The target is an IrrE N-terminal-like domain-containing protein from Actinomycetes.

Target sequence: MNKAELGRLADEVRAELGLTTRQPFDPDRWSDEWGVKILSLAQATDDKATLRRLTVEAPELWSAALVKDQTGHFIIYNHAHSEARILSDLAHEIGHLIAEHRLDVAWMDASGKKCGASPSHEREAAELGGALLVPAGEAKTHAIYGRPADTLASRYKVSEEMASWRMKVSGGPKIRERWLARQAGSSLRRGAR

Starting minibinder sequence: MKIDGDEVLIRPPLNLDGRRIIVVFFLNEDGEPFANAYYAEDPDVDPYDEDDLRRLIEENEDLDVRVYSSTFPPDPELAREVFFG

In silico complex, binder last:
Amino acid sequence: MNKAELGRLADEVRAELGLTTRQPFDPDRWSDEWGVKILSLAQATDDKATLRRLTVEAPELWSAALVKDQTGHFIIYNHAHSEARILSDLAHEIGHLIAEHRLDVAWMDASGKKCGASPSHEREAAELGGALLVPAGEAKTHAIYGRPADTLASRYKVSEEMASWRMKVSGGPKIRERWLARQAGSSLRRGAR
Amino acid sequence: MKIDGDEVLIRPPLNLDGRRIIVVFFLNEDGEPFANAYYAEDPDVDPYDEDDLRRLIEENEDLDVRVYSSTFPPDPELAREVFFG
């Protein structure tokens, strides 16, 4: 799927959840609607050594996982991470499910050979997850008008890093650059190279 | 520890809907991360015992797993220290 198609799919998912284009995405509402359980490590294990290792000693070892079994899908996240990191990780895993990436076919089918995630699937999940958190149209509008990332971050309850990334990939900065160049050209000499 | 050429990094035991699973995180020969999960209905299976883990992987069906981390795959030396040392 191209970026415009992924943005439209995200808008459809948000609308199915009853969200306006200005409301933050709520993973718990999505979880209820899609029937996919979202669990913290503390909810997913009673093993104290594992919890200590992954939430205290080395939390960077694991952020989130999407697990499928015979009953369905589960998303597990590391609750020791910041709320903003958790949200972006959840949105990324949700992106894989919404994009219908065949996790049990292409990437885990090699006999005796295990492969990492598809780069194209990872790019689609990242774009789709980002568009769920910050609608592509809103990110583009903010970028076109040169609005600061922190206002976008505040509206959608995401990090400034996430908001800035959404603006950068929206295509809005290129549109704004062309608009500014035309304004400079029309009020100054036309002598551009 | 390697299983079929893939390096085991971490292997947390989890409980999903009342069923015990072991999620095993690997690096392949190219250093790319992936993960599998295995039902471990016998609670005496210890994912940190190398013989138990090999038997679990060889005798049980995989689950599809995808893992995301800003630092994943983890530093292999740190992961070994935390889970094996």
């Amino acid at each position: 799927m191209n970026k415009a198609e992924l943005g439209r799919l995200a808008d459809e998912v948000r609308a199915e959840l009853g969200l306006t284009t200005r409301q933050p995405f709520d993973p718990d509402r999505w979880s209820d609607e899609w029937g996919v359980k979202i669990l913290s490590l503390a909810q997913a294990t009673d093993d104290k050594a594992t919890l200590r290792r992954l939430t205290v000693e080395a939390p960077e070892l694991w952020s989130a996982a999407l697990v499928k079994d015979q009953t369905g899908h589960f998303i597990i996240y590391n609750h020791a991470h910041s709320e903003a990191r958790i949200l972006s990780d959840l949105a990324h895993e949700i992106g894989h499910l919404i994009a219908e990436h065949r996790l049990d076919v292409a990437w885990m089918d090699a006999s005796g050979k295990k492969c990492g995630a598809s780069p194209s699937h990872e790019r689609e999940a990242a774009e789709l997850g980002g568009a769920l958190l910050v609608p592509a149209g809103e990110a583009k509008t903010h970028a076109i008008y040169g609005r600061p990332a922190d206002t976008l971050a505040s509206r959608y309850k995401v990090s400034e890093e996430m908001a800035s990334w959404r603006m950068k990939v929206s295509g809005g900065p290129k549109i704004r650059e062309r608009w500014l160049a035309r304004q400079a050209g029309s009020s100054l000499r036309r002598g551009a190279r | 520890m390697k299983i079929d050429g893939d390096e085991v990094l971490i292997r947390p035991p989890l409980n999903l809907d009342g069923r015990r699973i072991i999620v095993v995180f690997f690096l392949n020969e190219d250093g790319e991360p992936f993960a599998n999960a295995y039902y471990a209905e016998d609670p005496d299976v210890d994912p940190y015992d190398e013989d138990d883990l090999r038997r679990l992987i060889e005798e049980n069906e995989d689950l599809d797993v995808r893992v995301y981390s800003s630092t994943f795959p983890p530093d292999p030396e740190l992961a070994r220290e935390v889970f094996f040392g």

Every structure and binding outcome described here comes from computational prediction, not measurement.

## Design 1: N15L

In the N15L variant, predicted binding is about as strong as in the parent sequence, here the starting minibinder. Both residues at this strand 1 position hydrogen-bond to target A44 through the backbone, which may explain the tolerance even though the pose shifts. N15 stays.

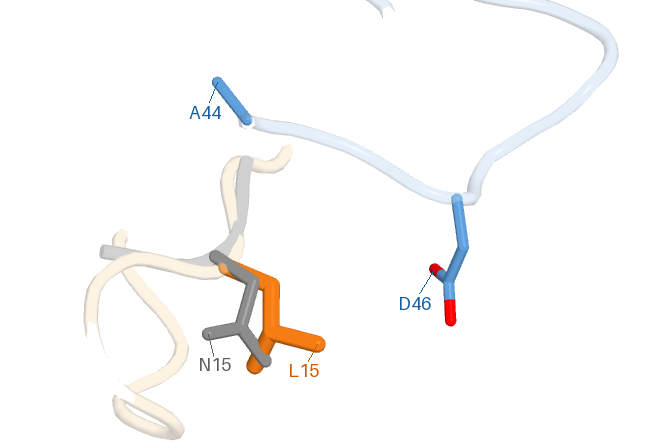
N15L near target A44 and D46, with the old side chain gray, the new one orange and target residues blue. These views use one predicted model apiece and draw its polar contacts as dashes; a bond that most other predictions lack is treated as absent in the text.

## Design 2: N28D

The thing to know about N28D is that it weakens the modelled interaction. On binder strand 2, N28 hydrogen-bonds to the backbone of target K114. Aspartate makes no lasting contact and the binder moves, perhaps because a carboxylate cannot donate a hydrogen bond as the amide can.

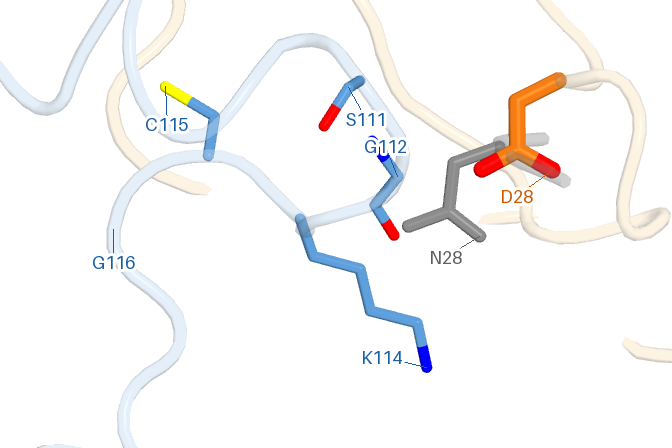
N28D with target S111, G112, K114, C115 and G116.

## Design 3: S70Q

Once S70Q is in the sequence, affinity is expected to be lower. The strand 4 serine has no consistent partner, whereas glutamine pairs its backbone with that of target E60 in an altered pose. The added contact does not explain the decline.

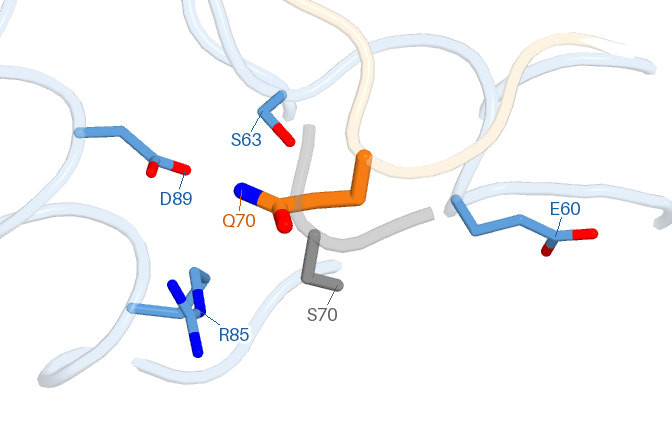
S70Q with target E60, S63, R85 and D89.

## Design 4: R66E

With R66E, predicted binding is weaker than in the parent sequence. This strand 4 position leaves target L103 to lie against target K68, with a backbone hydrogen bond. Glutamate beside lysine sounds favorable, but the whole binder shifts, so the cause is unclear.

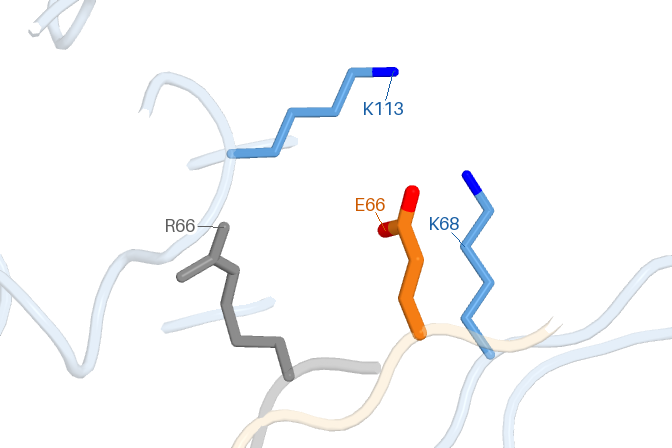
R66E with target K68 and K113, the old binder overlaid on the new pose.

## Design 5: P13A

P13A greatly weakens the predicted interaction. The strand 1 proline nestles against target D47 and T50, and its backbone hydrogen-bonds to target T45. With alanine, the binder cannot be placed reliably, suggesting that the ring supplies both packing and a necessary backbone shape.

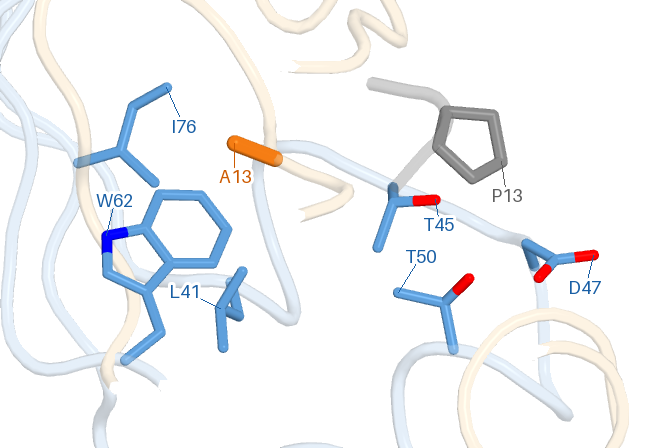
P13A overlaid on the earlier pose, with target residues including T45, D47 and T50.

## Design 6: P12I

Once P12I is in place, computed affinity is higher. Isoleucine keeps the proline's contact with target L54 and also reaches target W62, so strand 1 probably covers this hydrophobic patch better. Elsewhere, binder R19 gains a salt bridge to target D69 and a hydrogen bond to target T71. P12I joins the parent sequence.

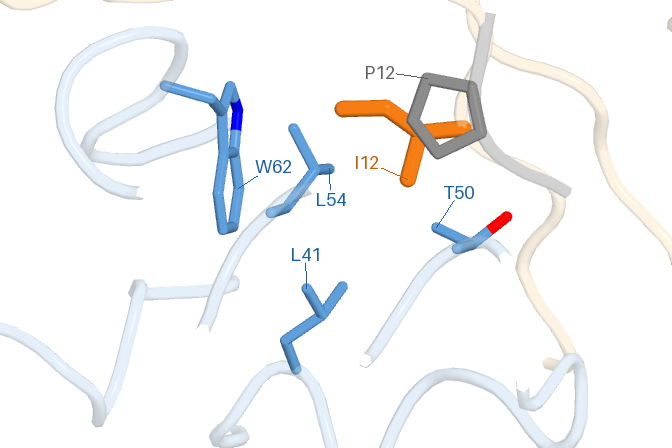
P12I with target L41, T50, L54 and W62.

## Design 7: V82A

The V82A variant is predicted to bind about as well as the parent sequence. On helix 2, valine touches target R53 and L61, with a backbone hydrogen bond to the former. Alanine gives these up, so they appear dispensable, but the mutation is not kept.

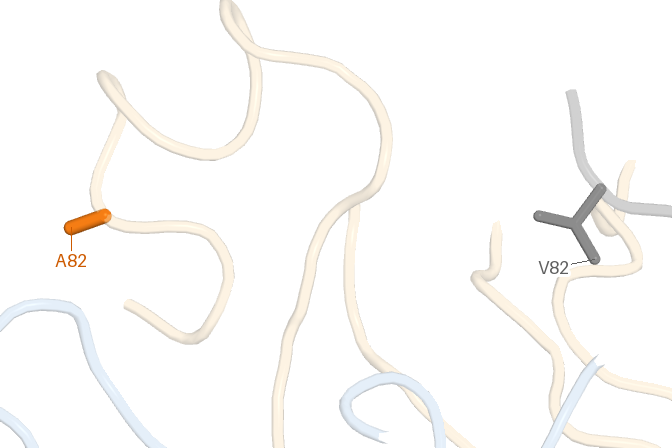
V82A, the old binder overlaid on the new pose, with no target residue near enough to draw.

## Design 8: V23E

The main point about V23E is that it sharply weakens the modelled interaction. The strand 2 valine only grazes target V67, while glutamate hydrogen-bonds to target W62 in a changed pose. Putting a charge in these nonpolar surroundings likely costs more than that bond repays.

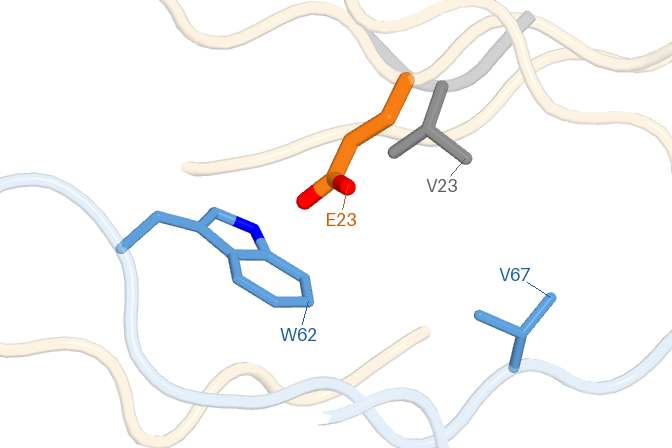
V23E with target W62 and V67.

## Design 9: P33A

With P33A in the sequence, expected affinity is essentially unchanged. The strand 3 proline rests on target V105 and W107, whereas alanine lies against target M108 and pairs with its backbone. The trade seems even, and proline stays.

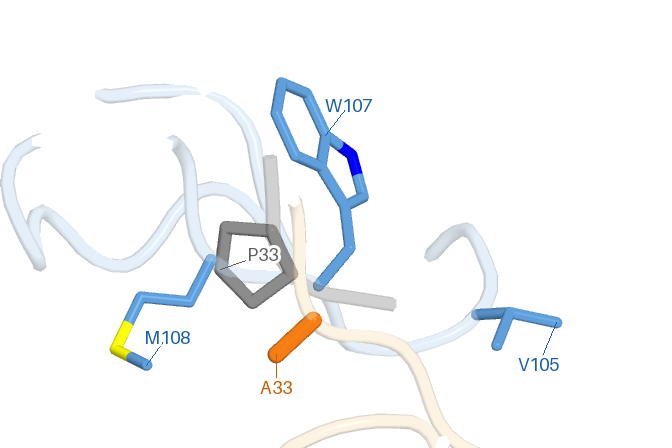
P33A with target V105, W107 and M108.

## Design 10: R19Y

In the R19Y variant, modelled binding is weaker than in the parent sequence. From strand 2, arginine forms a salt bridge with target D69 and a hydrogen bond with target T71. Tyrosine touches both but hydrogen-bonds only to the aspartate, so the missing positive charge is a likely cause.

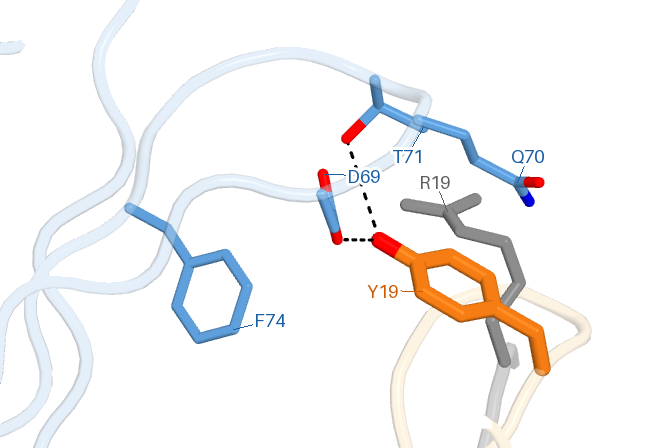
R19Y with target D69, Q70, T71 and F74.

## Design 11: S69F

S69F is predicted to weaken the interaction. The strand 4 serine hydrogen-bonds to the backbone of target L61 and pairs its own backbone with target A106 and M108. Phenylalanine instead leans on target W62, while binder I12 and P13 lose target L54 and T50, respectively. The bulky ring may disturb the neighboring packing.

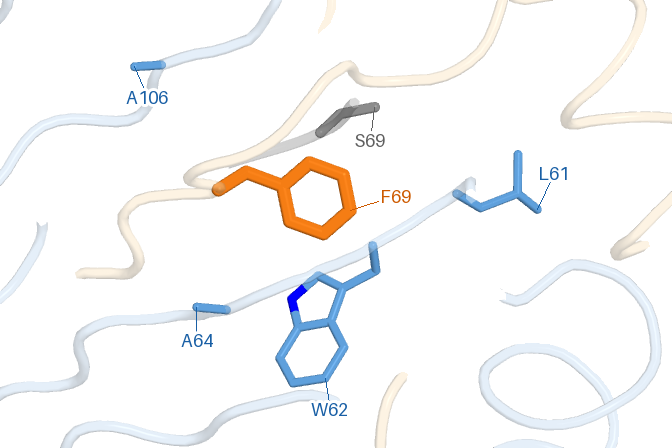
S69F with target L61, W62, A64 and A106, the old binder overlaid on the new pose.

## Design 12: Y68L

Once Y68L is in, predicted affinity rises. The strand 4 tyrosine pairs its backbone with target S63 and A64 and touches target residues including D89 and W107. Leucine instead pairs with target L66 and packs against target L66, K68 and L103. The smaller aliphatic side chain may let the strands align in a better register. Y68L is carried forward with P12I.

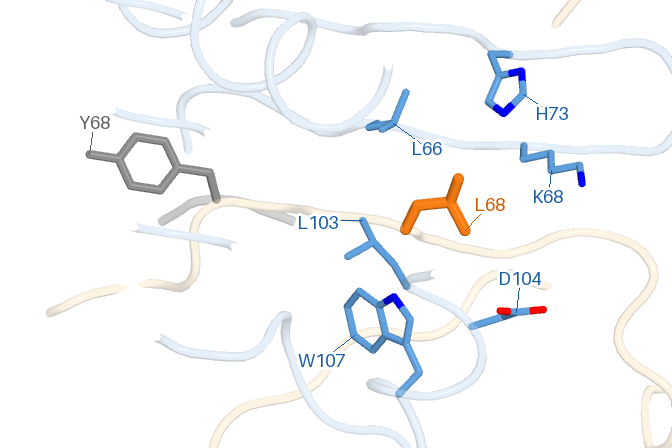
Y68L with target residues including L66, K68 and L103, the old binder overlaid on the new pose.

## Design 13: F83M

With F83M, computed binding roughly matches that of the parent sequence. The helix 2 phenylalanine covers target R53, L54 and L61, and methionine keeps all but L54. A flexible hydrophobic side chain seems sufficient here, though F83 is retained.

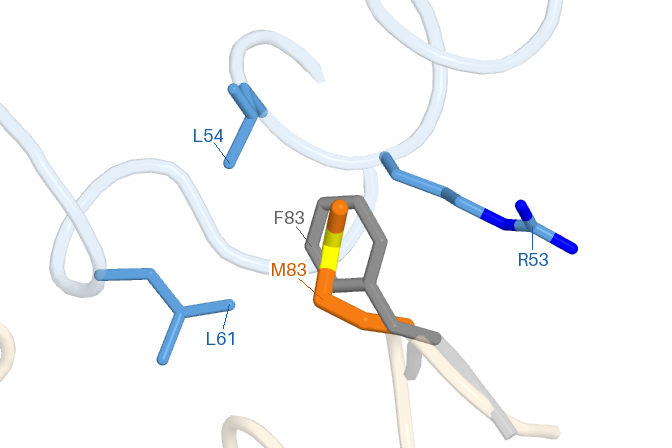
F83M with target R53, L54 and L61.

## Design 14: R66Y

The thing to know about R66Y is that it leaves the predicted interaction much as it was. In the current parent sequence, binder R66 pairs its backbone with target K68. Tyrosine preserves that bond while swapping target D104 for M108 as its packing partner, so a positive charge seems unnecessary. R66 remains.

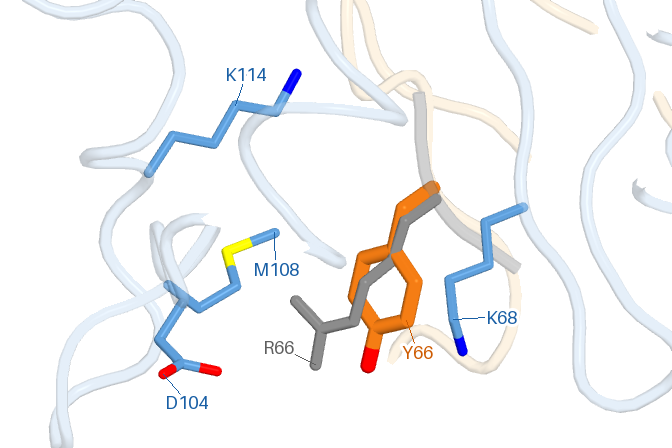
R66Y with target K68, D104, M108 and K114.

## Design 15: D64G

After D64G, affinity is expected to be about the same. The loop aspartate lies against target Q70, while glycine merely brushes target K68, D69 and Q70. The side chain apparently adds little in this setting, and the mutation is not adopted.

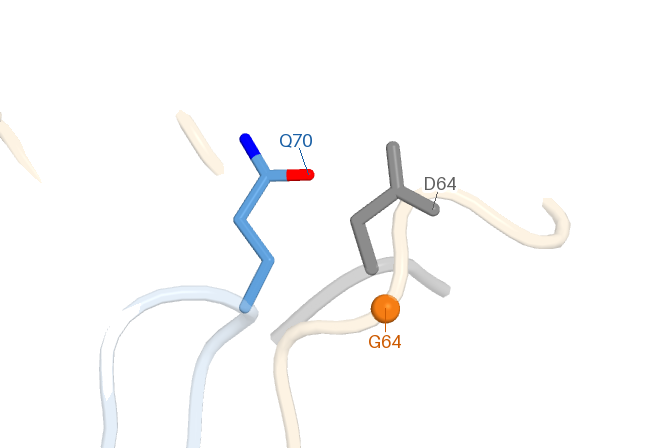
D64G with target Q70.

## Design 16: I10M

In the I10M variant, predicted binding is stronger than in the parent sequence. The strand 1 isoleucine scarcely reaches target L61, but methionine settles against both L61 and W62, plausibly thanks to its longer, unbranched chain. Binder N15 also gains a hydrogen bond to target D46, although binder Y48 loses those to target D47 and T50. I10M is kept.

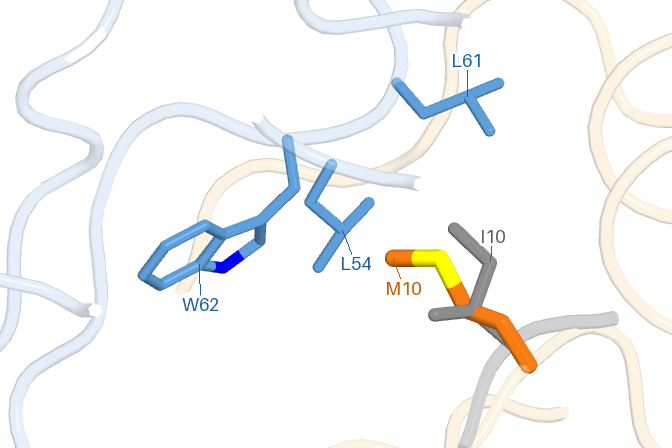
I10M with target L54, L61 and W62.

## Design 17: A35L

A35L weakens the modelled interaction. The strand 3 alanine has no regular target contact, and leucine only skims target C115. The pose shifts, separating binder M10 from target W62 and binder N15 from target D46, so the extra bulk may displace more useful contacts.

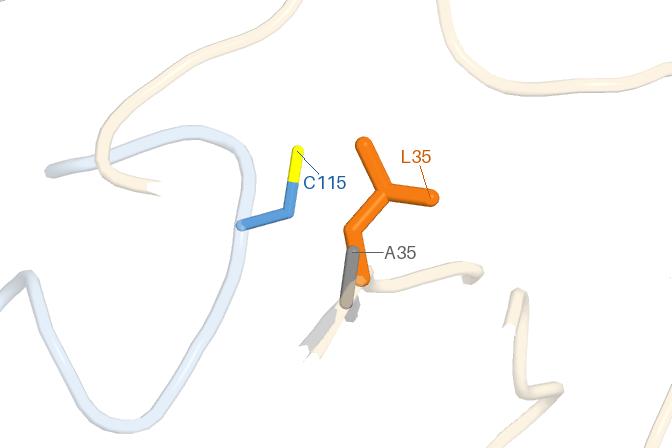
A35L with target C115.

## What this target wants

The best design combines I10M, P12I and Y68L. It has a confidently modelled interface and is predicted to bind far better than the start.

Final sequence: MKIDGDEVLMRIPLNLDGRRIIVVFFLNEDGEPFANAYYAEDPDVDPYDEDDLRRLIEENEDLDVRVLSSTFPPDPELAREVFFG

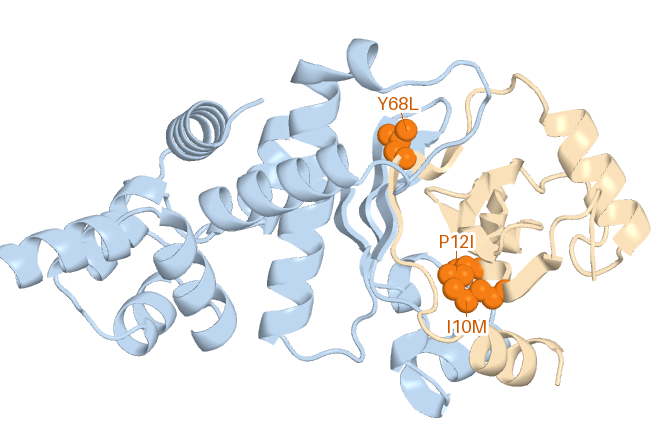
The final complex, target pale blue and binder pale orange, with the I10M, P12I and Y68L side chains as orange spheres.

The predictions favor hydrophobic side chains that reach the target's L54, L61 and W62 patch, namely methionine at binder position 10 and isoleucine at 12, with proline kept at 13. On strand 4 they favor leucine at 68 and backbone pairing along target A64 to Q70. Serine suits binder positions 69 and 70, which in the final model hydrogen-bond to target E93 and H96, and to target W62, respectively. Arginine is preferred at binder position 19, opposite target D69.

Binder positions 15, 33, 64, 82 and 83 tolerate the mutations tried, and 66 accepts tyrosine. The predictions argue against acidic residues at binder positions 23, 28 and 66, and against the larger side chains tried at 35, 69 and 70, although most of these were tested before Y68L changed the strand pairing.